# Reshaping a nanobody against a Vibrio glycosyltransferase

The target is a family 52 glycosyltransferase from the Vibrio harveyi group, possibly just one domain of it.

Target: MEKTFLFTQPISDLVTEDGKIELYKEISEKYNITVIKPHPRECTDYTKHFSCLVLDKFIPAEVLISPDDKNVHLYTLNSTSVLNLKEVNDNIQVDLLALDLHDFLTQWKTDKNLK

Starting nanobody: QVQLQESGGGLVQAGGSLRLSCAASGNIDFIYFMGWYRQAPGKERELVASITYNGSTDYADSVKGRFTISRDNAKNTVYLQMNSLKPEDTAVYYCAALAAVSVTTGYGRFTLYRYWGQGTQVTVSS

Predicted starting complex, target first:
Amino acid sequence: MEKTFLFTQPISDLVTEDGKIELYKEISEKYNITVIKPHPRECTDYTKHFSCLVLDKFIPAEVLISPDDKNVHLYTLNSTSVLNLKEVNDNIQVDLLALDLHDFLTQWKTDKNLK
Amino acid sequence: QVQLQESGGGLVQAGGSLRLSCAASGNIDFIYFMGWYRQAPGKERELVASITYNGSTDYADSVKGRFTISRDNAKNTVYLQMNSLKPEDTAVYYCAALAAVSVTTGYGRFTLYRYWGQGTQVTVSS
């Protein structure tokens, strides 16, 4: 089975904690996320909100990806932590959901009618 | 379609200098890094120098102090100034970029791709 990762990042200066969870739930549902990798600087306990596998935030991402993996798909808003993983295995698929976090989150809040 | 166009290679005597250029063009949303790799006959391709979007640079030990990477943000162009060239620097030099490109069917989604130039020959004679 394909492993589909969501690499989260600290965005609590741009959205509320509830907004962050709502956003990541929408992403998880839309892209069928099977594994959440929290960013080391986050304090969010994703196990309280998600039923998929939630990894220890301090596990180095490079341990998760072998050079031979062919069925790995990574999603992130715009975390640069995924750039190193393309060096480990250039065949993994990495999708960014935002290039500018502020513009993305502003549009998302507008679409959700949030303030 | 993203294209990387290298220029500036050629034949030079040991101790000389060359300046390589690489321009990225096409439908590019963001370039995370650009850099130069080289491959000598019978050898594996190796990183020579890279520069990230925030200006951080990295160099192979064998070229530190002799080569300088720089960029022109307005032109999506990276340069490699190669000074004090040695015969061991002889190789095909490849420009590479790690860039985000929008997915036409995936609204608000950008896929990260590595792009390569066609290569330019650098030959350093003794």

The target site comprises a strand (Gln93 to Leu96), the following loop (Leu97 to Leu99), and helices bearing Lys30, Tyr31, Leu83, Lys86 and Glu87. The nanobody's CDR3 pairs with that strand through backbone hydrogen bonds, while CDR1 rests on nearby leucines. Numbering is sequential along each chain.

Structures and outcomes here are all model predictions, so experiments might tell a different story. Each trial alters the reference, meaning the best nanobody so far.

## Trial 1

In CDR3, phenylalanine 110 changes to tyrosine and threonine 111 to arginine. The phenylalanine covers target Leu96, Ala98 and Leu99; the threonine hydrogen-bonds to target Asp95. The pair is predicted to strengthen binding and is carried forward. Tyr110 retains most of the packing, while Arg111 contacts target Gln93 and forms a salt bridge with Asp95, a plausible source of the gain.

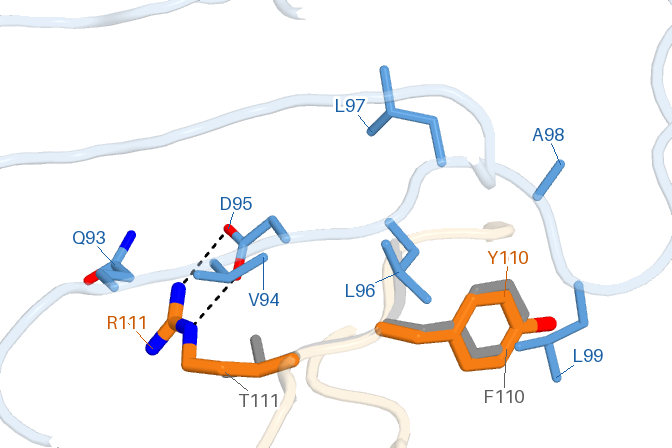
Phenylalanine 110 to tyrosine and threonine 111 to arginine along target Gln93 to Leu99, with old side chains gray, new ones orange and target residues blue. Only one of the repeated predictions is pictured each time, with dashes for its possible hydrogen bonds; the description keeps to bonds found in a majority of the models.

## Trial 2

Leucine 112, against target Leu83, Val94 and Leu96, goes to serine; arginine 114, salt-bridged to target Glu87, goes to lysine. Predicted binding is far weaker. No reliable pose emerges, though serine is probably too small and polar for this hydrophobic patch.

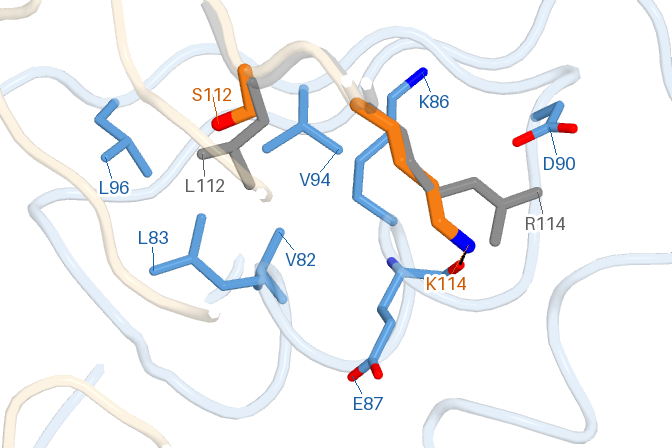
Leucine 112 to serine and arginine 114 to lysine near target Leu83, Glu87 and Val94.

## Trial 3

The substitutions are arginine 109 to lysine and tyrosine 110 to arginine. Arg109 pairs with target Asp95, and Tyr110 lies on target Leu96 and Leu99. This is expected to reduce affinity sharply. Lys109 preserves its predecessor's contacts, but Arg110 stops packing against Leu96, which suggests the missing ring matters.

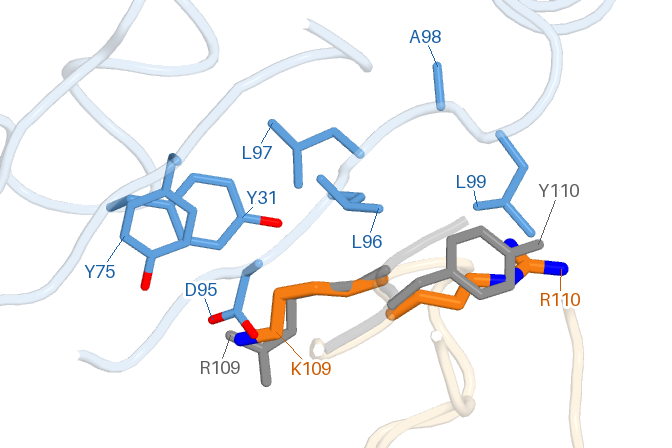
Arginine 109 to lysine and tyrosine 110 to arginine near target Asp95, Leu96 and Leu99.

## Trial 4

Tyrosine 53 in CDR2, grazing target Thr80, and tyrosine 110, on the target leucines, both change to lysine. By the model, the variant is much less likely to bind. Its placement is uncertain; a charge against those leucines may be costly.

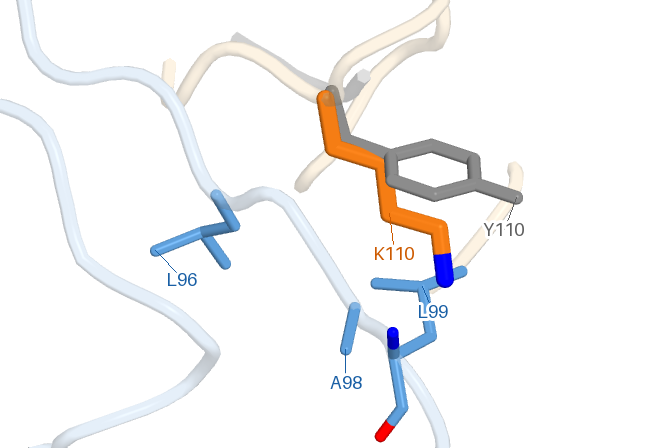
Tyrosine 110 to lysine, overlaid on the reference pose beside target Leu96, Ala98 and Leu99.

## Trial 5

Phenylalanine 33 goes to lysine, glycine 106 to proline and arginine 109 to histidine. Phe33 brushes target Glu87, Gly106 has no steady partner, and Arg109 touches target Tyr31, Asp95 and Leu97. The variant is predicted to bind more tightly and becomes the reference. Lys33 replaces binder Arg114 in bridging to Glu87, and His109 hydrogen-bonds to Asp95. The new bridge may help, and proline may stiffen CDR3, but their shares are unknown.

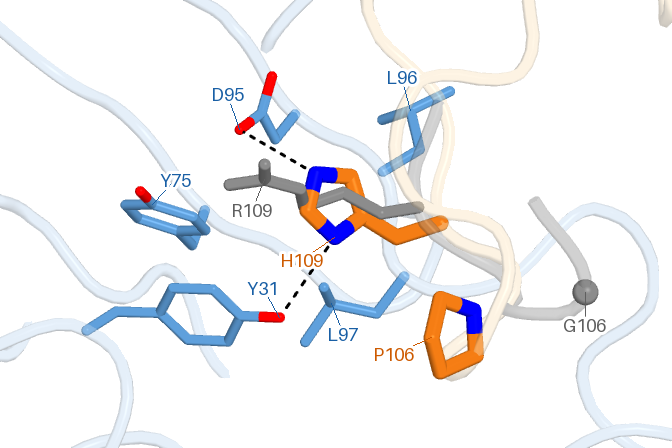
Arginine 109 to histidine and glycine 106 to proline, with target Tyr31, Asp95 and Leu97.

## Trial 6

Tyrosine 107, resting on target Lys30, changes to phenylalanine; leucine 112, now among target Leu83, Lys86 and Val94, changes to glutamate. The result is far inferior by the score. No dependable pose is found, perhaps because burying a carboxylate is expensive even near a lysine.

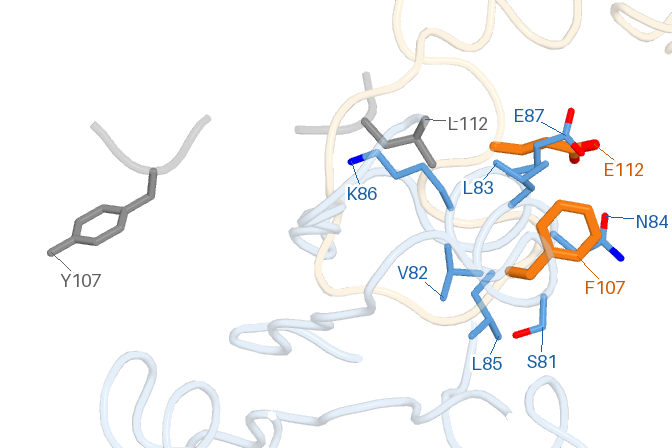
Leucine 112 to glutamate and tyrosine 107 to phenylalanine, overlaid on the reference pose with target Leu83 and Lys86.

## Trial 7

Tyrosine 32 goes to leucine, tyrosine 110 to arginine and leucine 112 to tyrosine. Together the original residues cover target Leu83, Leu96 and Leu99. These substitutions are predicted to weaken binding greatly. The strand pairing survives and binder Tyr107 gains contacts, but Leu32 and Arg110 hardly pack, so lost hydrophobic cover is the likely cost.

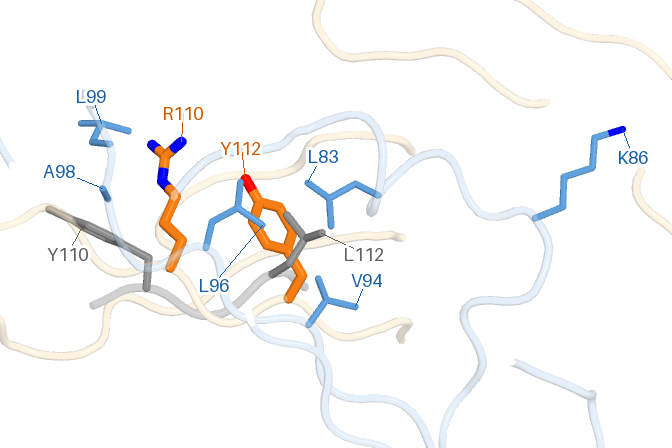
Leucine 112 to tyrosine and tyrosine 110 to arginine near target Leu83, Leu96 and Leu99.

## Trial 8

In CDR1, phenylalanine 30, on target Leu99, changes to alanine; tyrosine 32, spanning target Leu83 and Leu96, changes to asparagine. The variant is predicted to bind more weakly. Ala30 still reaches Leu99, whereas Asn32 loses Leu96, presumably being too short to span both leucines.

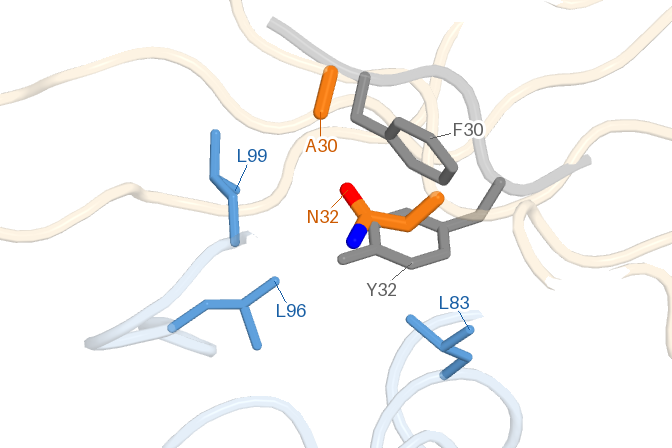
Tyrosine 32 to asparagine and phenylalanine 30 to alanine near target Leu83, Leu96 and Leu99.

## Trial 9

Two neighbors of target Leu83 change: tyrosine 32 to tryptophan and leucine 112 to valine. Expected affinity falls. On the target, Trp32 trades Leu96 for Thr80, and Val112 trades Lys86 for Leu96. Shape apparently matters alongside hydrophobicity.

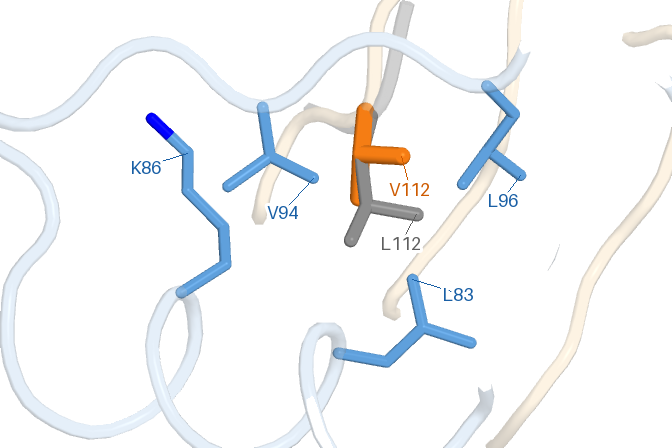
Leucine 112 to valine among target Leu83, Lys86, Val94 and Leu96.

## Trial 10

Glycine 108, skimming target Leu97, goes to leucine; histidine 109, hydrogen-bonded to target Asp95, goes to asparagine. The pair is expected to enhance affinity, and both join the reference. Leu108 makes no lasting contact, but Asn109 hydrogen-bonds to both target Tyr31 and Asp95. Binder Tyr107 also gains Tyr31, and binder Tyr110 gains Leu97, suggesting a better-seated loop.

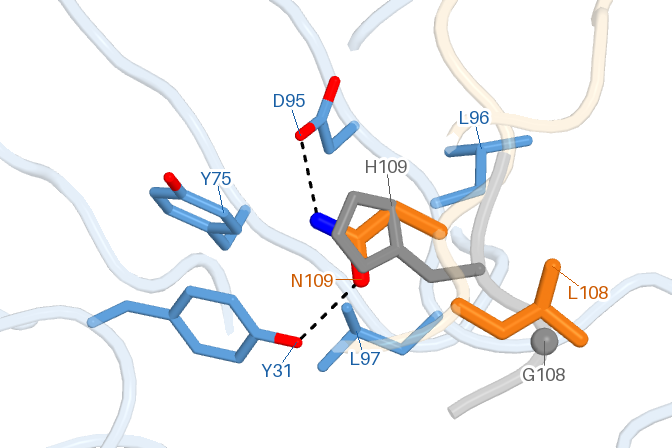
Histidine 109 to asparagine and glycine 108 to leucine near target Tyr31, Asp95 and Leu97.

## Trial 11

Tyrosine 32 changes to alanine and leucine 112 to aspartate, both starting against target Leu83. Binding becomes far less likely, by the model. The nanobody cannot be placed with confidence; removing a ring and adding a charge probably spoils the hydrophobic fit.

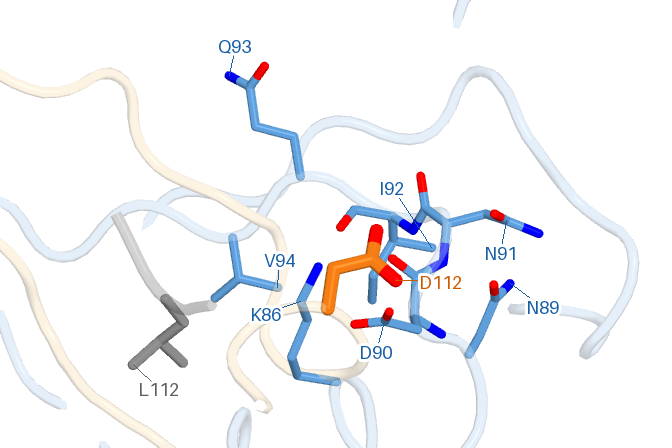
Leucine 112 to aspartate, overlaid on the reference pose near target Lys86, Asp90 and Val94.

## Trial 12

Phenylalanine 30 goes to proline, asparagine 109 to glycine and tyrosine 110 to glutamine. On the target, the originals respectively graze Leu99, bond to Tyr31 and Asp95, and cover Leu96 through Leu99. Predicted binding weakens substantially. Pro30 contacts Leu99, but Gly109 forfeits both hydrogen bonds and Gln110 packs against Leu99 alone; either loss could contribute.

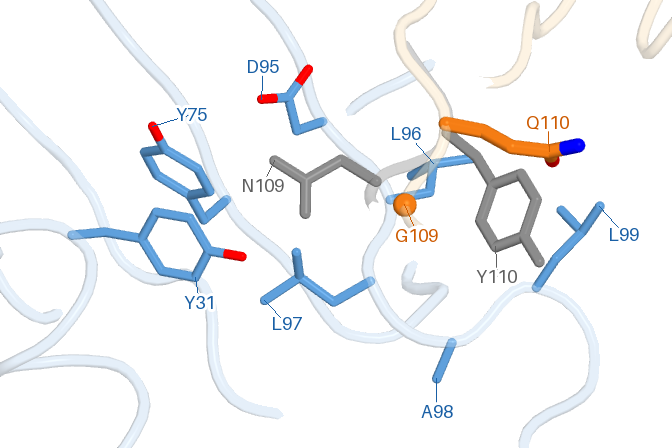
Tyrosine 110 to glutamine and asparagine 109 to glycine near target Tyr31, Asp95 and Leu99.

## Trial 13

Tyrosine 53, just reaching target Thr80, changes to leucine; tyrosine 107, against target Lys30 and Tyr31, changes to glutamine. The variant is inferior by the score. Leu53 has no steady contact. Gln107 hydrogen-bonds to both helix residues but no longer packs against Tyr31, possibly a poor exchange.

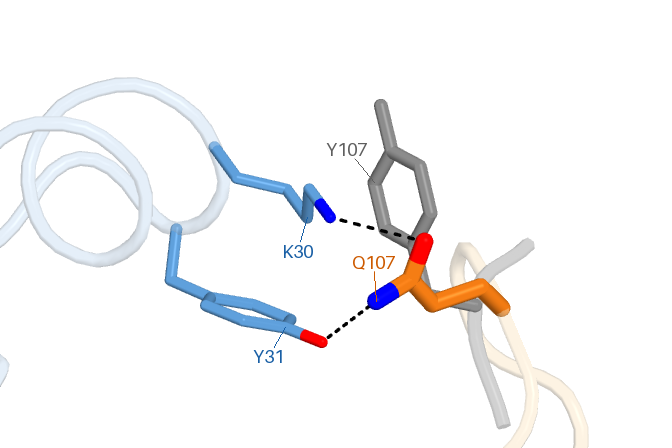
Tyrosine 107 to glutamine beside target Lys30 and Tyr31.

## Trial 14

Arginine 111, paired with target Asp95, goes to tyrosine; leucine 112, beside target Lys86, goes to arginine. Much weaker binding is predicted. There is no trustworthy pose, but losing a salt bridge and bringing positive charge toward Lys86 could both hurt.

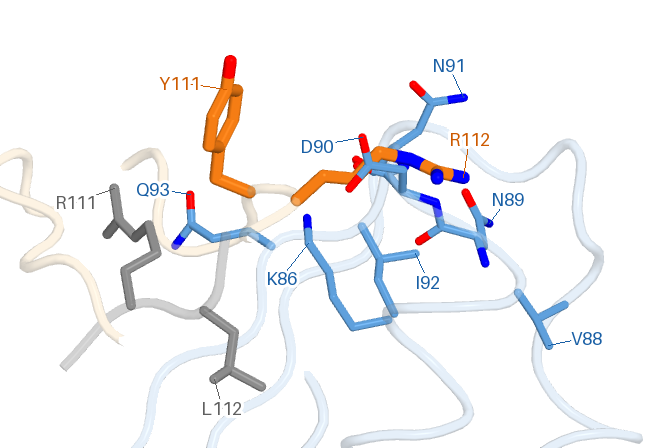
Arginine 111 to tyrosine and leucine 112 to arginine, overlaid on the reference pose near target Lys86 and Gln93.

## Trial 15

Aspartate 29 changes to arginine, tyrosine 32 to asparagine and arginine 114 to leucine. On the target, the originals respectively brush Leu99, span Leu83 and Leu96, and hydrogen-bond to the Glu87 backbone. Expected affinity drops steeply. With the pose unresolved, contacts cannot explain why.

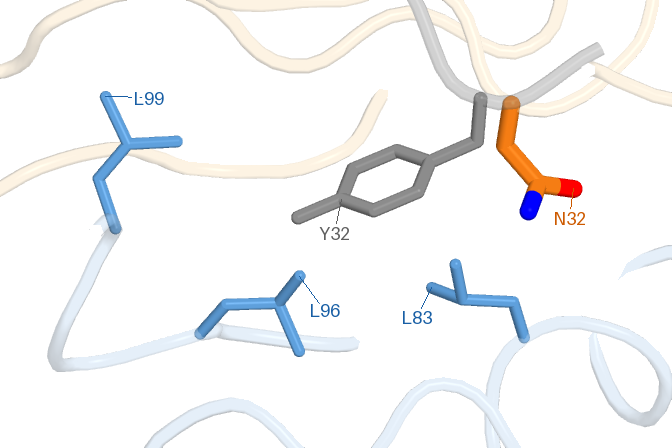
Tyrosine 32 to asparagine with target Leu83, Leu96 and Leu99.

## Trial 16

Asparagine 109, linking target Tyr31 and Asp95, goes to arginine; leucine 112, between target Leu83 and Val94, goes to tryptophan. The model finds this variant far less likely to bind. It yields no convincing pose. Since earlier references accommodate Arg109, tryptophan's bulk is the likelier problem.

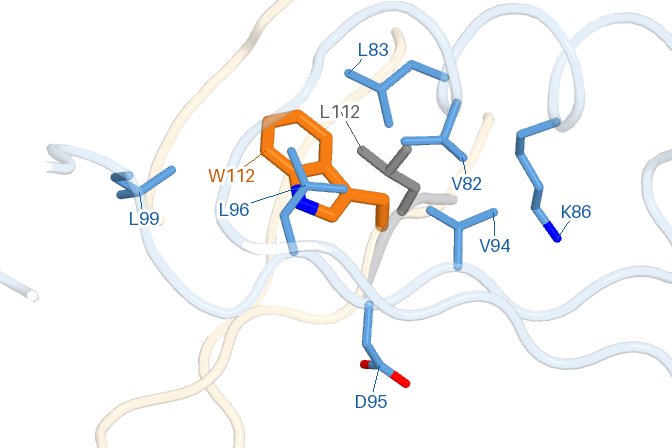
Leucine 112 to tryptophan with target Leu83, Lys86 and Val94.

## Trial 17

Phenylalanine 30, lightly touching target Leu99, changes to tryptophan; arginine 114, bonded to the target's Glu87 backbone, changes to aspartate. The pair is predicted to weaken binding. Trp30 reaches target Leu83, Leu96 and Leu99, but binder Tyr32 loses Leu96, and Asp114 approaches target Asp90. Repulsion and disturbed packing may outweigh the larger ring's contacts.

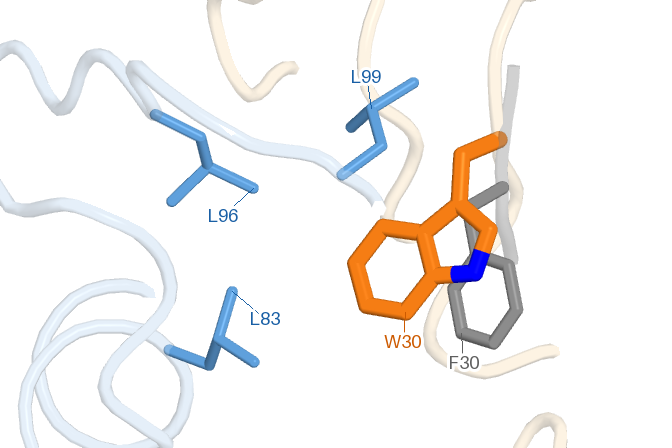
Phenylalanine 30 to tryptophan near target Leu83, Leu96 and Leu99.

## Trial 18

Tyrosine 53, at the edge of target Thr80, goes to leucine; arginine 111, on target Gln93 and Asp95, goes to valine. The variant is predicted to bind much more weakly. Val111 only grazes the strand, and neighboring contacts loosen. Leu53 also appears in the milder setback of trial 13, so the lost salt bridge is the stronger suspect.

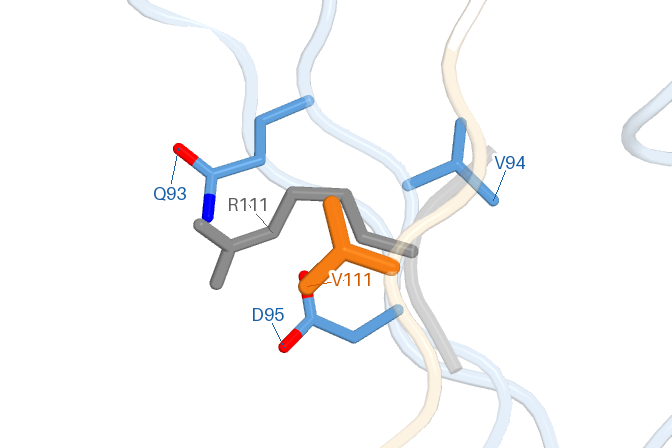
Arginine 111 to valine beside target Gln93, Val94 and Asp95.

## What this target wants

The best design comes from trial 10 and is predicted to bind far more tightly than the start, with a confidently modelled interface. It carries Lys33, Pro106, Leu108, Asn109, Tyr110 and Arg111.

Final nanobody: QVQLQESGGGLVQAGGSLRLSCAASGNIDFIYKMGWYRQAPGKERELVASITYNGSTDYADSVKGRFTISRDNAKNTVYLQMNSLKPEDTAVYYCAALAAVSVTTPYLNYRLYRYWGQGTQVTVSS

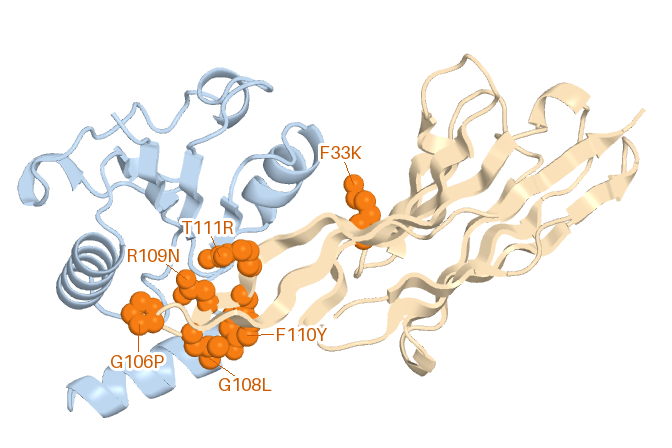
The final complex, with the target pale blue, the binder pale orange and side chains that differ from the start as orange spheres.

The predictions favor a CDR3 that pairs with the target strand, binder positions 110 and 112 bonding to the backbone of Leu96 and Val94. That pairing seems to need hydrophobic cover: an aromatic ring at 110, leucine at 112 and tyrosine at 32. Around this core, they favor Arg111 and a hydrogen-bonding Asn109 at target Asp95, Lys33 opposite target Glu87, and Tyr107 against target Lys30 and Tyr31.

Substitutions always come in groups here, so each preference is an inference. With that caution, the predictions argue against charged, small or bulky replacements for binder Leu112, flexible polar side chains at 110, shrinking or enlarging Tyr32, removing the charge at 111, and placing an acid at 114 near target Asp90.